# A nanobody against the helices and loops of Gst4

A helix-borne tryptophan was the landmark of this site on the Gst4 protein, its broad aromatic ring set among other helical residues and a stretch of loop rich in proline and glycine. The binder was a 121-residue nanobody (VHH). All structures and binding effects were computed by a model, and none was measured.

Target sequence: MSELIIWTYDWVPEGPRGFVRDLRLRWACEEADLIYVVKTIPFDGRETNHLARQPFGQAPFLNDGELDIFESGAGLLHLARKSDKLMPPDPAGEAETLQWTIAALNSIEMVTVPWWFLEICGDEDNQLAGWMGKRLDQLEKVLSEREWLAAGRFTVADLLMADVLRVPKVRAFGDRPATEAYVTRVTDRPSFKRAQADQIRLFEAADEKRTEKGAN

Starting nanobody: QVQLQESGGGVVGPGGSLRLACAFSGRGPGRLTFAWFRQTPGEERDFVAAIDLAFETISYGDFVEGRFTITRDNAKNTVNLQMNFLKPEDTADYYCAAKNWLSSSLEYDYWGQGTQVTVSS

Modelled complex:
């Protein structure tokens, strides 16, 4: 088997810790019992070899032997092909899982991230709130009627959707008990807790290096 | 430009409690990480607690041992430090500081004037 390499930043400020999107790939590997290593690129500035692998200068990206894959969603789907724990083996379960995985990004996060950015930048009414609220209400309806998004079981779709929804300002937006129960249930998994703790440890360990270099 | 003003310091007996407040003003406080530091004369500043307002991430210095709680009060534009079970070694000047949430510097850019906490029997 080729070595899986998850690429993330060498350090991030304290605020984003536990939310950097390499967590999605770490978590998928923990759920699927896949062996992986973490490698880093600089948080400060973008090197040529970073941009050759991720053209928008983002993290994470994934290496699997000869394959370099950017976008955490694409990385998740690549990892899900390796495990029935992440992807149902039947065509109907697979199709349902794929649609909800894409929906987490293209129907939910596509609204929640811009809303969040406007929220932290201004003191004025956030004009995306109505759109976000409607989308979250629609998802609340779905989650009130099912425990898992796809195939009646945990899949990569739940991993991704829970990660999208657990951002504190998004999670606190309105009162949606089914969504709250869902996020709590999915993030209570031991694999999530291990992955998140490992990410935080990576960044905390890097503080000593930056303190020595940035003390000038 | 961010301005910070601490309040709530005072004298308390061992095992007592105090609540510090850091009032802040300026644009876009949701983009800031706030921290409390403390300092005794002749010593370096010790990190007490931080709260990031973008992600609401919270951290504490090891010596806190669950005794202090950092919170935000949106209505009053303050970041507060609830200090319980105070010990004589908690006696110090307490400072509020802030920096941008994406700053790659470990140093804080904005500082208050400090408020004195004294724990005496």
């Amino acid at each position: 088997m080729s070595e899986l390499i998850i690429w993330t930043y060498d350090w991030v400020p304290e605020g984003p810790r536990g939310f950097v999107r390499d967590l999605r790939l770490r978590w998928a590997c923990e759920e699927a019992d896949l062996i992986y290593v973490v490698k880093t690129i600089p948080f400060d500035g973008r090197e040529t070899n970073h941009l050759a692998r991720q053209p928008f200068g983002q993290a994470p990206f994934l290496n699997d032997g000869e394959l370099d894959i950017f976008e955490s969603g694409a990385g998740l789907l690549h990892l899900a092909r390796k495990s029935d724990k992440l992807m149902p083996p039947d065509p109907a379960g697979e199709a349902e899982t794929l649609q909800w995985t894409i929906a987490a990004l293209n129907s939910i996060e596509m609204v929640t991230v811009p809303w969040w950015f406007l929220e932290i930048c201004g003191d004025e009414d956030n004009q995306l709130a109505g759109w976000m609220g409607k989308r979250l209400d629609q998802l609340e309806k779905v989650l009130s009627e099912r425990e898992w998004l796809a195939a009646g079981r945990f899949t990569v779709a739940d991993l991704l959707m829970a990660d999208v929804l657990r951002v504190p300002k998004v999670r606190a937006f309105g009162d949606r008990p089914a969504t709250e129960a869902y996020v709590t249930r999915v993030t209570d998994r031991p694999s999530f807790k291990r992955a998140q703790a490992d990410q935080i440890r990576l960044f905390e360990a890097a503080d000593e290096k930056r303190t020595e270099k940035g003390a000038n | 430009q961010v301005q910070l003003q601490e309040s709530g310091g005072g004298v308390v007996g061992p095992g007592g409690s105090l609540r510090l407040a850091c009032a802040f003003s300026g644009r876009g406080p949701g983009r800031l990480t706030f921290a409390w530091f403390r300092q005794t004369p002749g010593e370096e500043r010790d990190f007490v607690a931080a709260i990031d307002l973008a992600f609401e991430t919270i951290s504490y210095g090891d010596f806190v041992e669950g005794r202090f709680t950092i919170t935000r009060d949106n209505a009053k534009n303050t970041v507060n430090l609830q200090m319980n079970f105070l010990k004589p070694e908690d006696t110090a000047d307490y400072y509020c500081a802030a920096k941008n949430w994406l700053s790659s510097s470990l140093e804080y850019d904005y500082w208050g004037q400090g408020t004195q906490v004294t724990v005496s029997s």

Residues are numbered sequentially along each chain, without an antibody numbering scheme. Each round mutated the incumbent, the best design up to that point, and was judged against it.

## CDR1 beside the helix

In round 1, G30F appeared detrimental to predicted binding. The binder's Gly30 only grazed the target's Ile120, and phenylalanine did no more. The ring may have cost the loop some of glycine's backbone freedom without earning any packing in return. The starting design remained the incumbent.

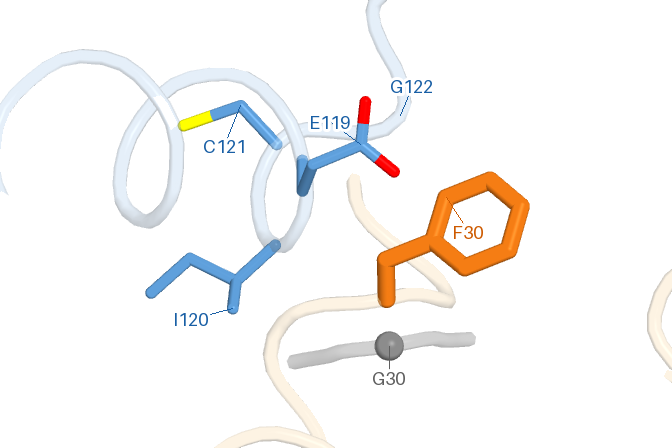
G30F is shown near the target's Ile120 and Cys121, with the old side chain gray, the new one orange and target residues blue. In every panel, a dashed line is a polar contact in that particular model; the text follows the consensus of the predictions, so the two can differ.

## CDR2 and its neighbouring loops

Round 2 brought D52F+S103R, in whose presence predicted binding was greatly diminished. The binder's Asp52, in CDR2, had rested against the target's Gly15, while Ser103, in CDR3, had brushed Trp11 and Pro13. The model could not place the variant with confidence. Both replacements added bulk and changed the charge, so either could have been responsible, and the pair was dropped.

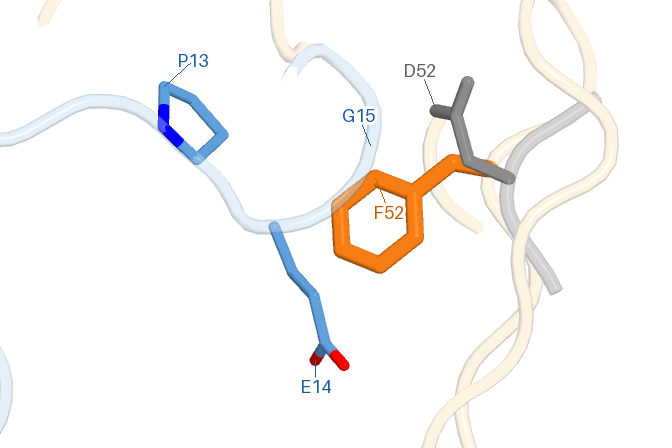
D52F is shown beside the target's Pro13, Glu14 and Gly15.

With A54Y swapped in for round 3, the nanobody ended up a far weaker binder in the prediction. Its Ala54, in CDR2, had made a backbone hydrogen bond to the target's Trp116 and packed against both Trp116 and Ile120. The tyrosine variant had no reliable pose, plausibly because a phenol ring could not fit where a methyl group had sat.

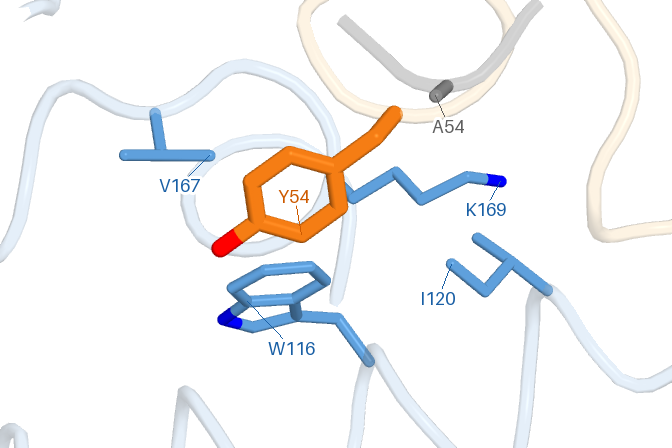
A54Y is shown among the target's Trp116, Ile120, Val167 and Lys169.

Carrying A54G in round 4, the binder was severely impaired in modelled binding relative to the incumbent. Its placement was again uncertain. Glycine could still offer a backbone hydrogen bond, but it lacked the methyl group and would have made the loop more flexible. Together with the tyrosine result, this suggested a close fit that needed a small side chain. Ala54 stayed.

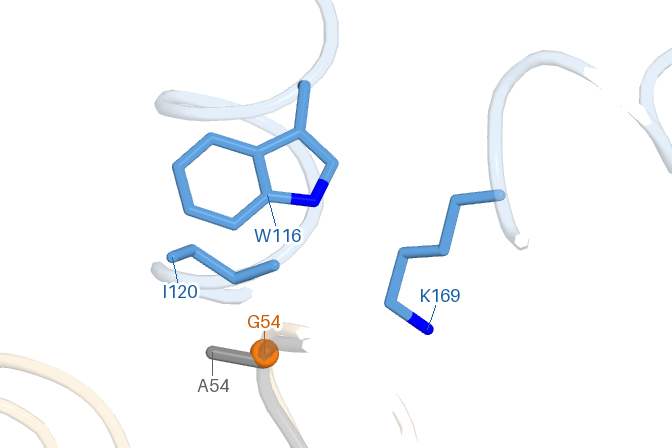
A54G is shown with the target's Trp116, Ile120 and Lys169.

In round 5, L53W appeared highly detrimental to computed binding. The binder's Leu53, also in CDR2, had engaged the target only through a backbone hydrogen bond to Lys169, and the variant did not settle into a dependable pose. Since tryptophan has the same backbone groups, the contacts did not explain the loss.

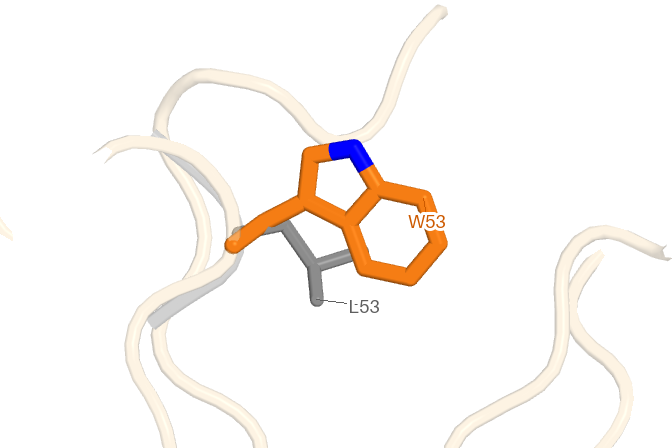
L53W is shown with no target residue near enough to draw.

In the presence of R31Q+T57R, in round 6, predicted binding fell sharply. The binder's Arg31, in CDR1, had lain against the target's Ile120 and Cys121. Thr57, in CDR2, had packed on the target's Gly15 and hydrogen-bonded to its backbone. No trustworthy pose emerged. A long arginine would struggle to reproduce threonine's short-range bond, but the effects of the two mutations could not be separated.

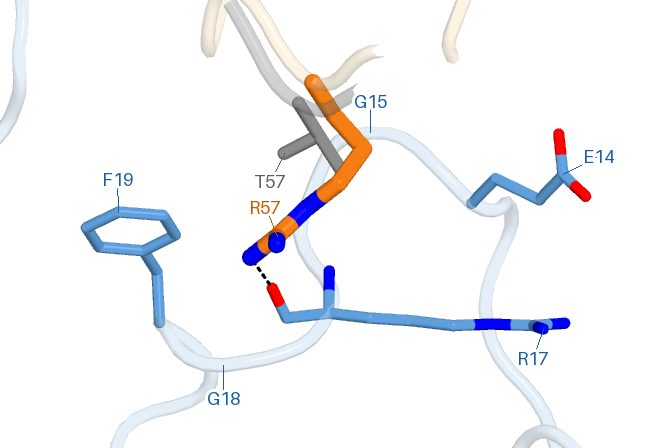
T57R is shown beside the target's Glu14, Gly15, Arg17 and Phe19.

Swapping in L53I for round 7 left the nanobody a much weaker predicted binder. Isoleucine matches leucine in size and hydrophobicity, yet this variant could not be confidently positioned either. One inference fitted both replacements: leucine's particular shape may have supported the CDR2 conformation that presented its backbone to the target's Lys169.

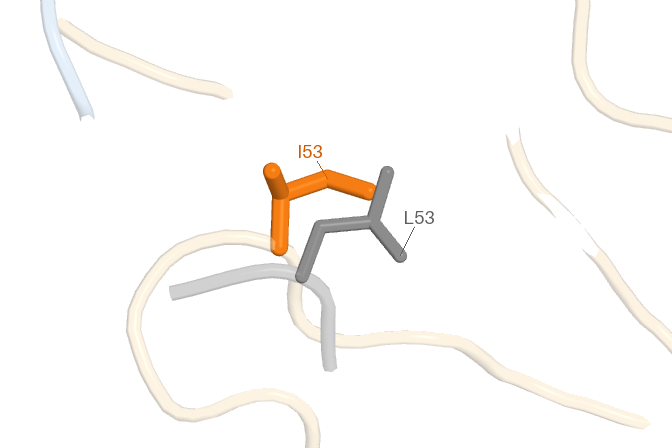
L53I is shown without target residues, as none lay close enough.

Carrying F55M+E56S in round 8, the binder was heavily impaired in predicted binding. Its Phe55, in CDR2, had bridged the target's loop and helix, packing on Gly15, Pro16, Phe19 and Trp116. The adjacent Glu56 had leaned on the target's Pro168 and formed a salt bridge with Lys169. The variant, whose pose was unresolved, gave up a flat aromatic surface and a complementary charge at once, so neither loss could be singled out.

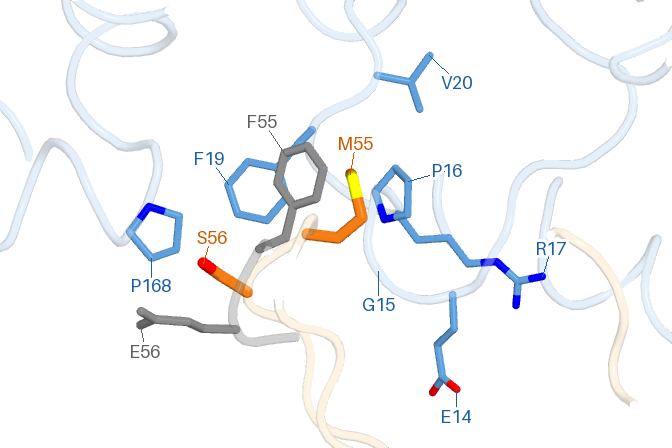
F55M+E56S is laid onto the earlier design's pose, near the target's Gly15, Pro16, Phe19 and Pro168.

In round 9, A54I+F55Y appeared strongly detrimental to modelled binding. The nanobody again lacked a credible placement. Isoleucine put a branched side chain where alanine had fitted against the target's Trp116 and Ile120, and tyrosine added a hydroxyl to a ring in largely nonpolar surroundings. The result agreed with a tight fit at position 54, but did not show whether Tyr55 alone would be tolerated. The starting design was still the incumbent.

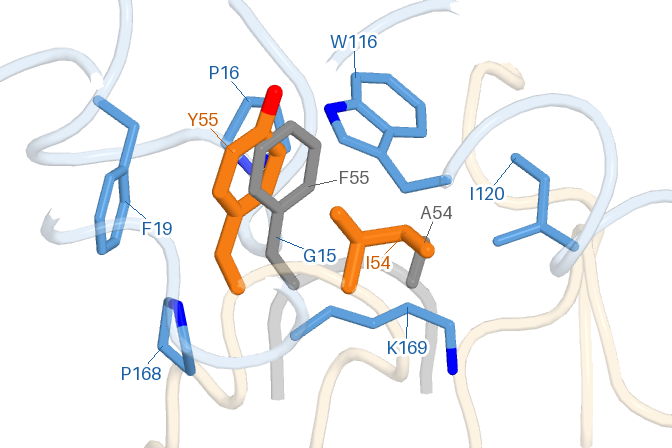
A54I+F55Y is shown among the target's Pro16, Phe19, Trp116, Ile120 and Lys169.

## CDR3 and the surrounding contacts

With L102E present in round 10, computed binding was greatly diminished. The binder's Leu102, in CDR3, had made only glancing contact with the target's Pro13 and Phe43, and the variant yielded no firm pose. A carboxylate may have been unwelcome beside those nonpolar residues, or leucine may have helped organise the loop.

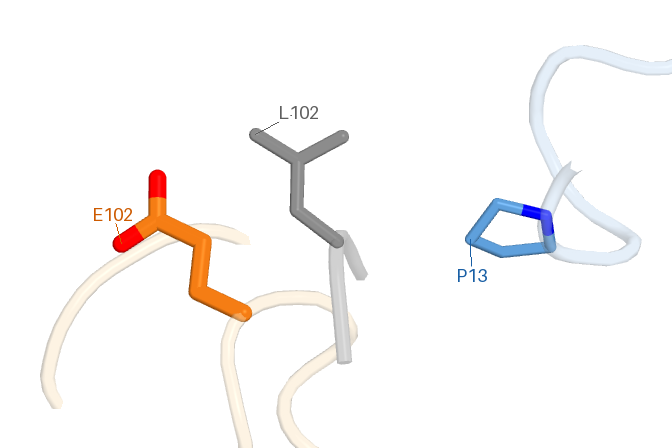
L102E is laid onto the earlier design's pose, next to the target's Pro13.

Swapping in D52H for round 11 produced a far weaker binder in the model. The contact between this CDR2 position and the target's Gly15 gave way to an uncertain pose. Here the position was changed alone. Histidine, like the earlier phenylalanine, replaced a compact acid with a ring, suggesting that aspartate's size or charge mattered.

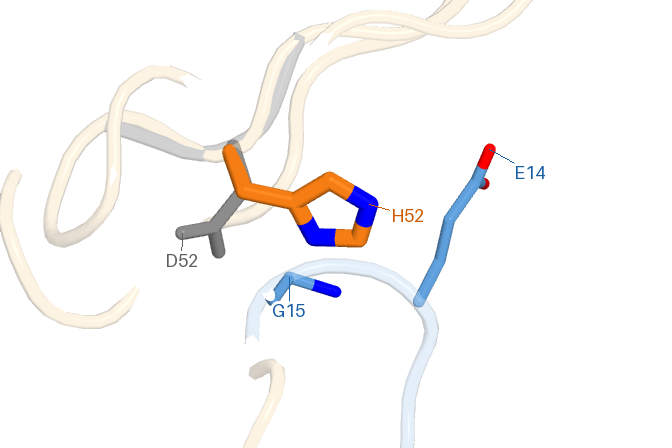
D52H is laid onto the earlier design's pose, beside the target's Glu14 and Gly15.

Carrying N100H in round 12, the binder was improved in predicted binding. Neither asparagine nor histidine at this CDR3 position kept steady contact with the target, so the contacts offered no explanation. An indirect effect on the loop, which held Trp101 immediately next door, was possible. The N100H design became the incumbent.

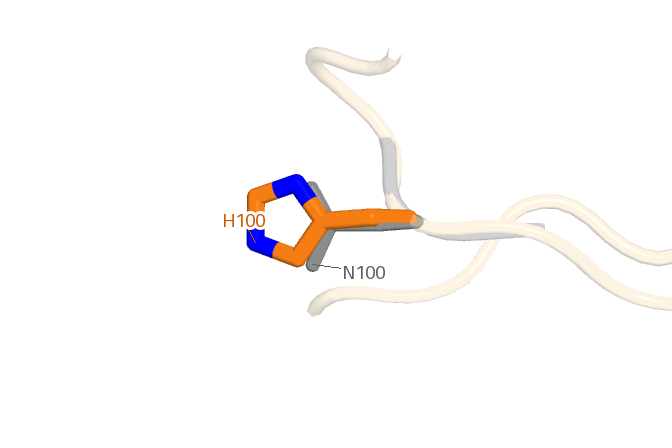
N100H is shown with no target residue close enough to appear.

In round 13, L53W+S104T appeared severely detrimental to predicted binding. The binder's Leu53 had supplied the backbone bond to the target's Lys169. Ser104, in CDR3, had packed on the target's Phe43, hydrogen-bonded to Asp44 and made a backbone hydrogen bond to Arg210. The variant's pose was unreliable. Because L53W alone had already caused a large predicted loss, the round said little about Thr104.

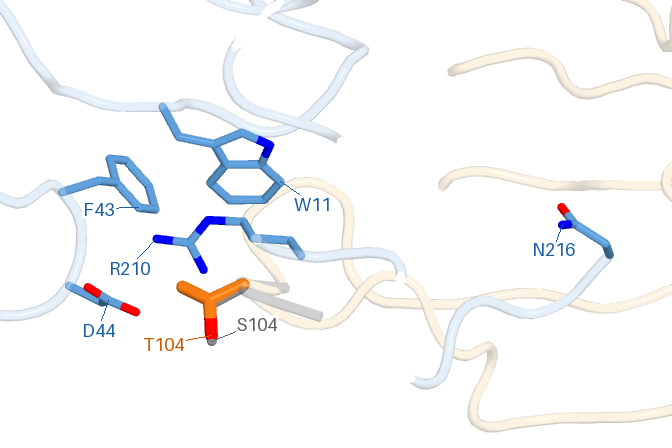
S104T is shown among the target's Trp11, Phe43, Asp44 and Arg210.

In the presence of W101F, in round 14, modelled binding was diminished. The binder's Trp101 had reached from CDR3 to the target's Pro16, Trp116 and Ile120. Phenylalanine kept the helix contacts but lost Pro16, suggesting that the larger indole was needed to span helix and loop. The incumbent kept its tryptophan.

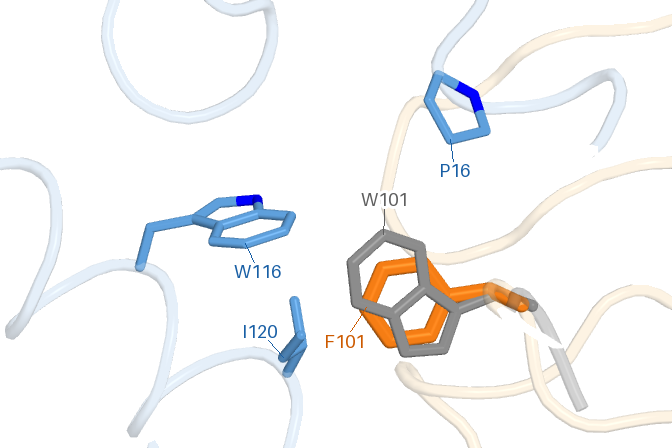
W101F is shown against the target's Pro16, Trp116 and Ile120.

With R31M+S105T swapped in for round 15, the nanobody ended up a stronger predicted binder. Its Met31, in CDR1, retained arginine's packing on the target's Ile120 and Cys121 and added a backbone-to-backbone hydrogen bond with Ile120. In CDR3, Thr105 lightly touched the target's Trp11, whereas serine had made no steady contact. Elsewhere, the binder's Lys99 gained a salt bridge with the target's Glu14, while Ser104 lost its hydrogen bond to Asp44. An uncharged methionine plausibly suited the nonpolar helix surface, but neither mutation was tested alone. Both were carried forward.

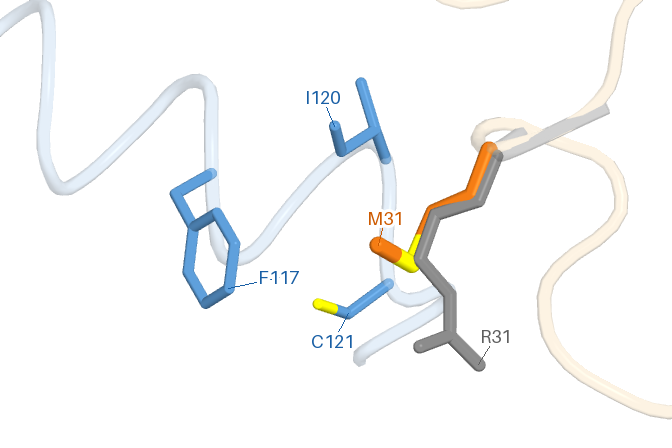
R31M is shown beside the target's Phe117, Ile120 and Cys121.

## The assembled interface

The best design overall carried R31M+N100H+S105T. Its predicted binding was far better than the starting design's, although the modelled interface was only moderately confident.

Final nanobody: QVQLQESGGGVVGPGGSLRLACAFSGRGPGMLTFAWFRQTPGEERDFVAAIDLAFETISYGDFVEGRFTITRDNAKNTVNLQMNFLKPEDTADYYCAAKHWLSSTLEYDYWGQGTQVTVSS

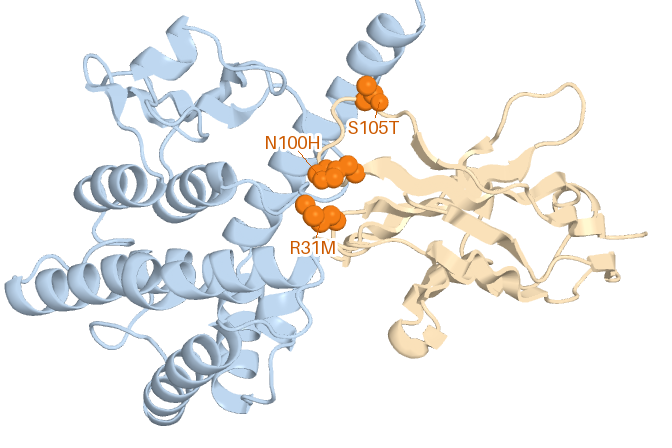
The final complex is shown with the target pale blue, the binder pale orange and the side chains that differ from the start as orange spheres.

## What Gst4 wants from a binder

The predictions favored nonpolar packing around the target's Trp116 and Ile120, extending to Gly15, Pro16 and Phe19. On the binder, this meant a small alanine at 54 and a full indole at 101, with Phe55 bridging helix and loop. CDR2 fared best unchanged, including the compact Asp52 and the unbranched first side-chain carbon of Leu53. Evidence for Phe55, Glu56 and Thr57 came only from their contacts and from paired mutations.

Polar contacts framed that core. The binder's Glu56 and Lys99 complemented the target's Lys169 and Glu14, and Thr57 bonded to the backbone of Gly15. In CDR3, Ser104 met the target's Phe43 and Arg210, while Leu106 packed on Trp11 and Asp207. The model also preferred His100, for unclear reasons, and Met31 together with Thr105.

The predictions disfavored rings at binder positions 30 and 52, replacing Leu53, enlarging or removing the methyl at 54, a smaller ring at 101 and an acid at 102. A side chain that made little contact with the target was not necessarily free to change.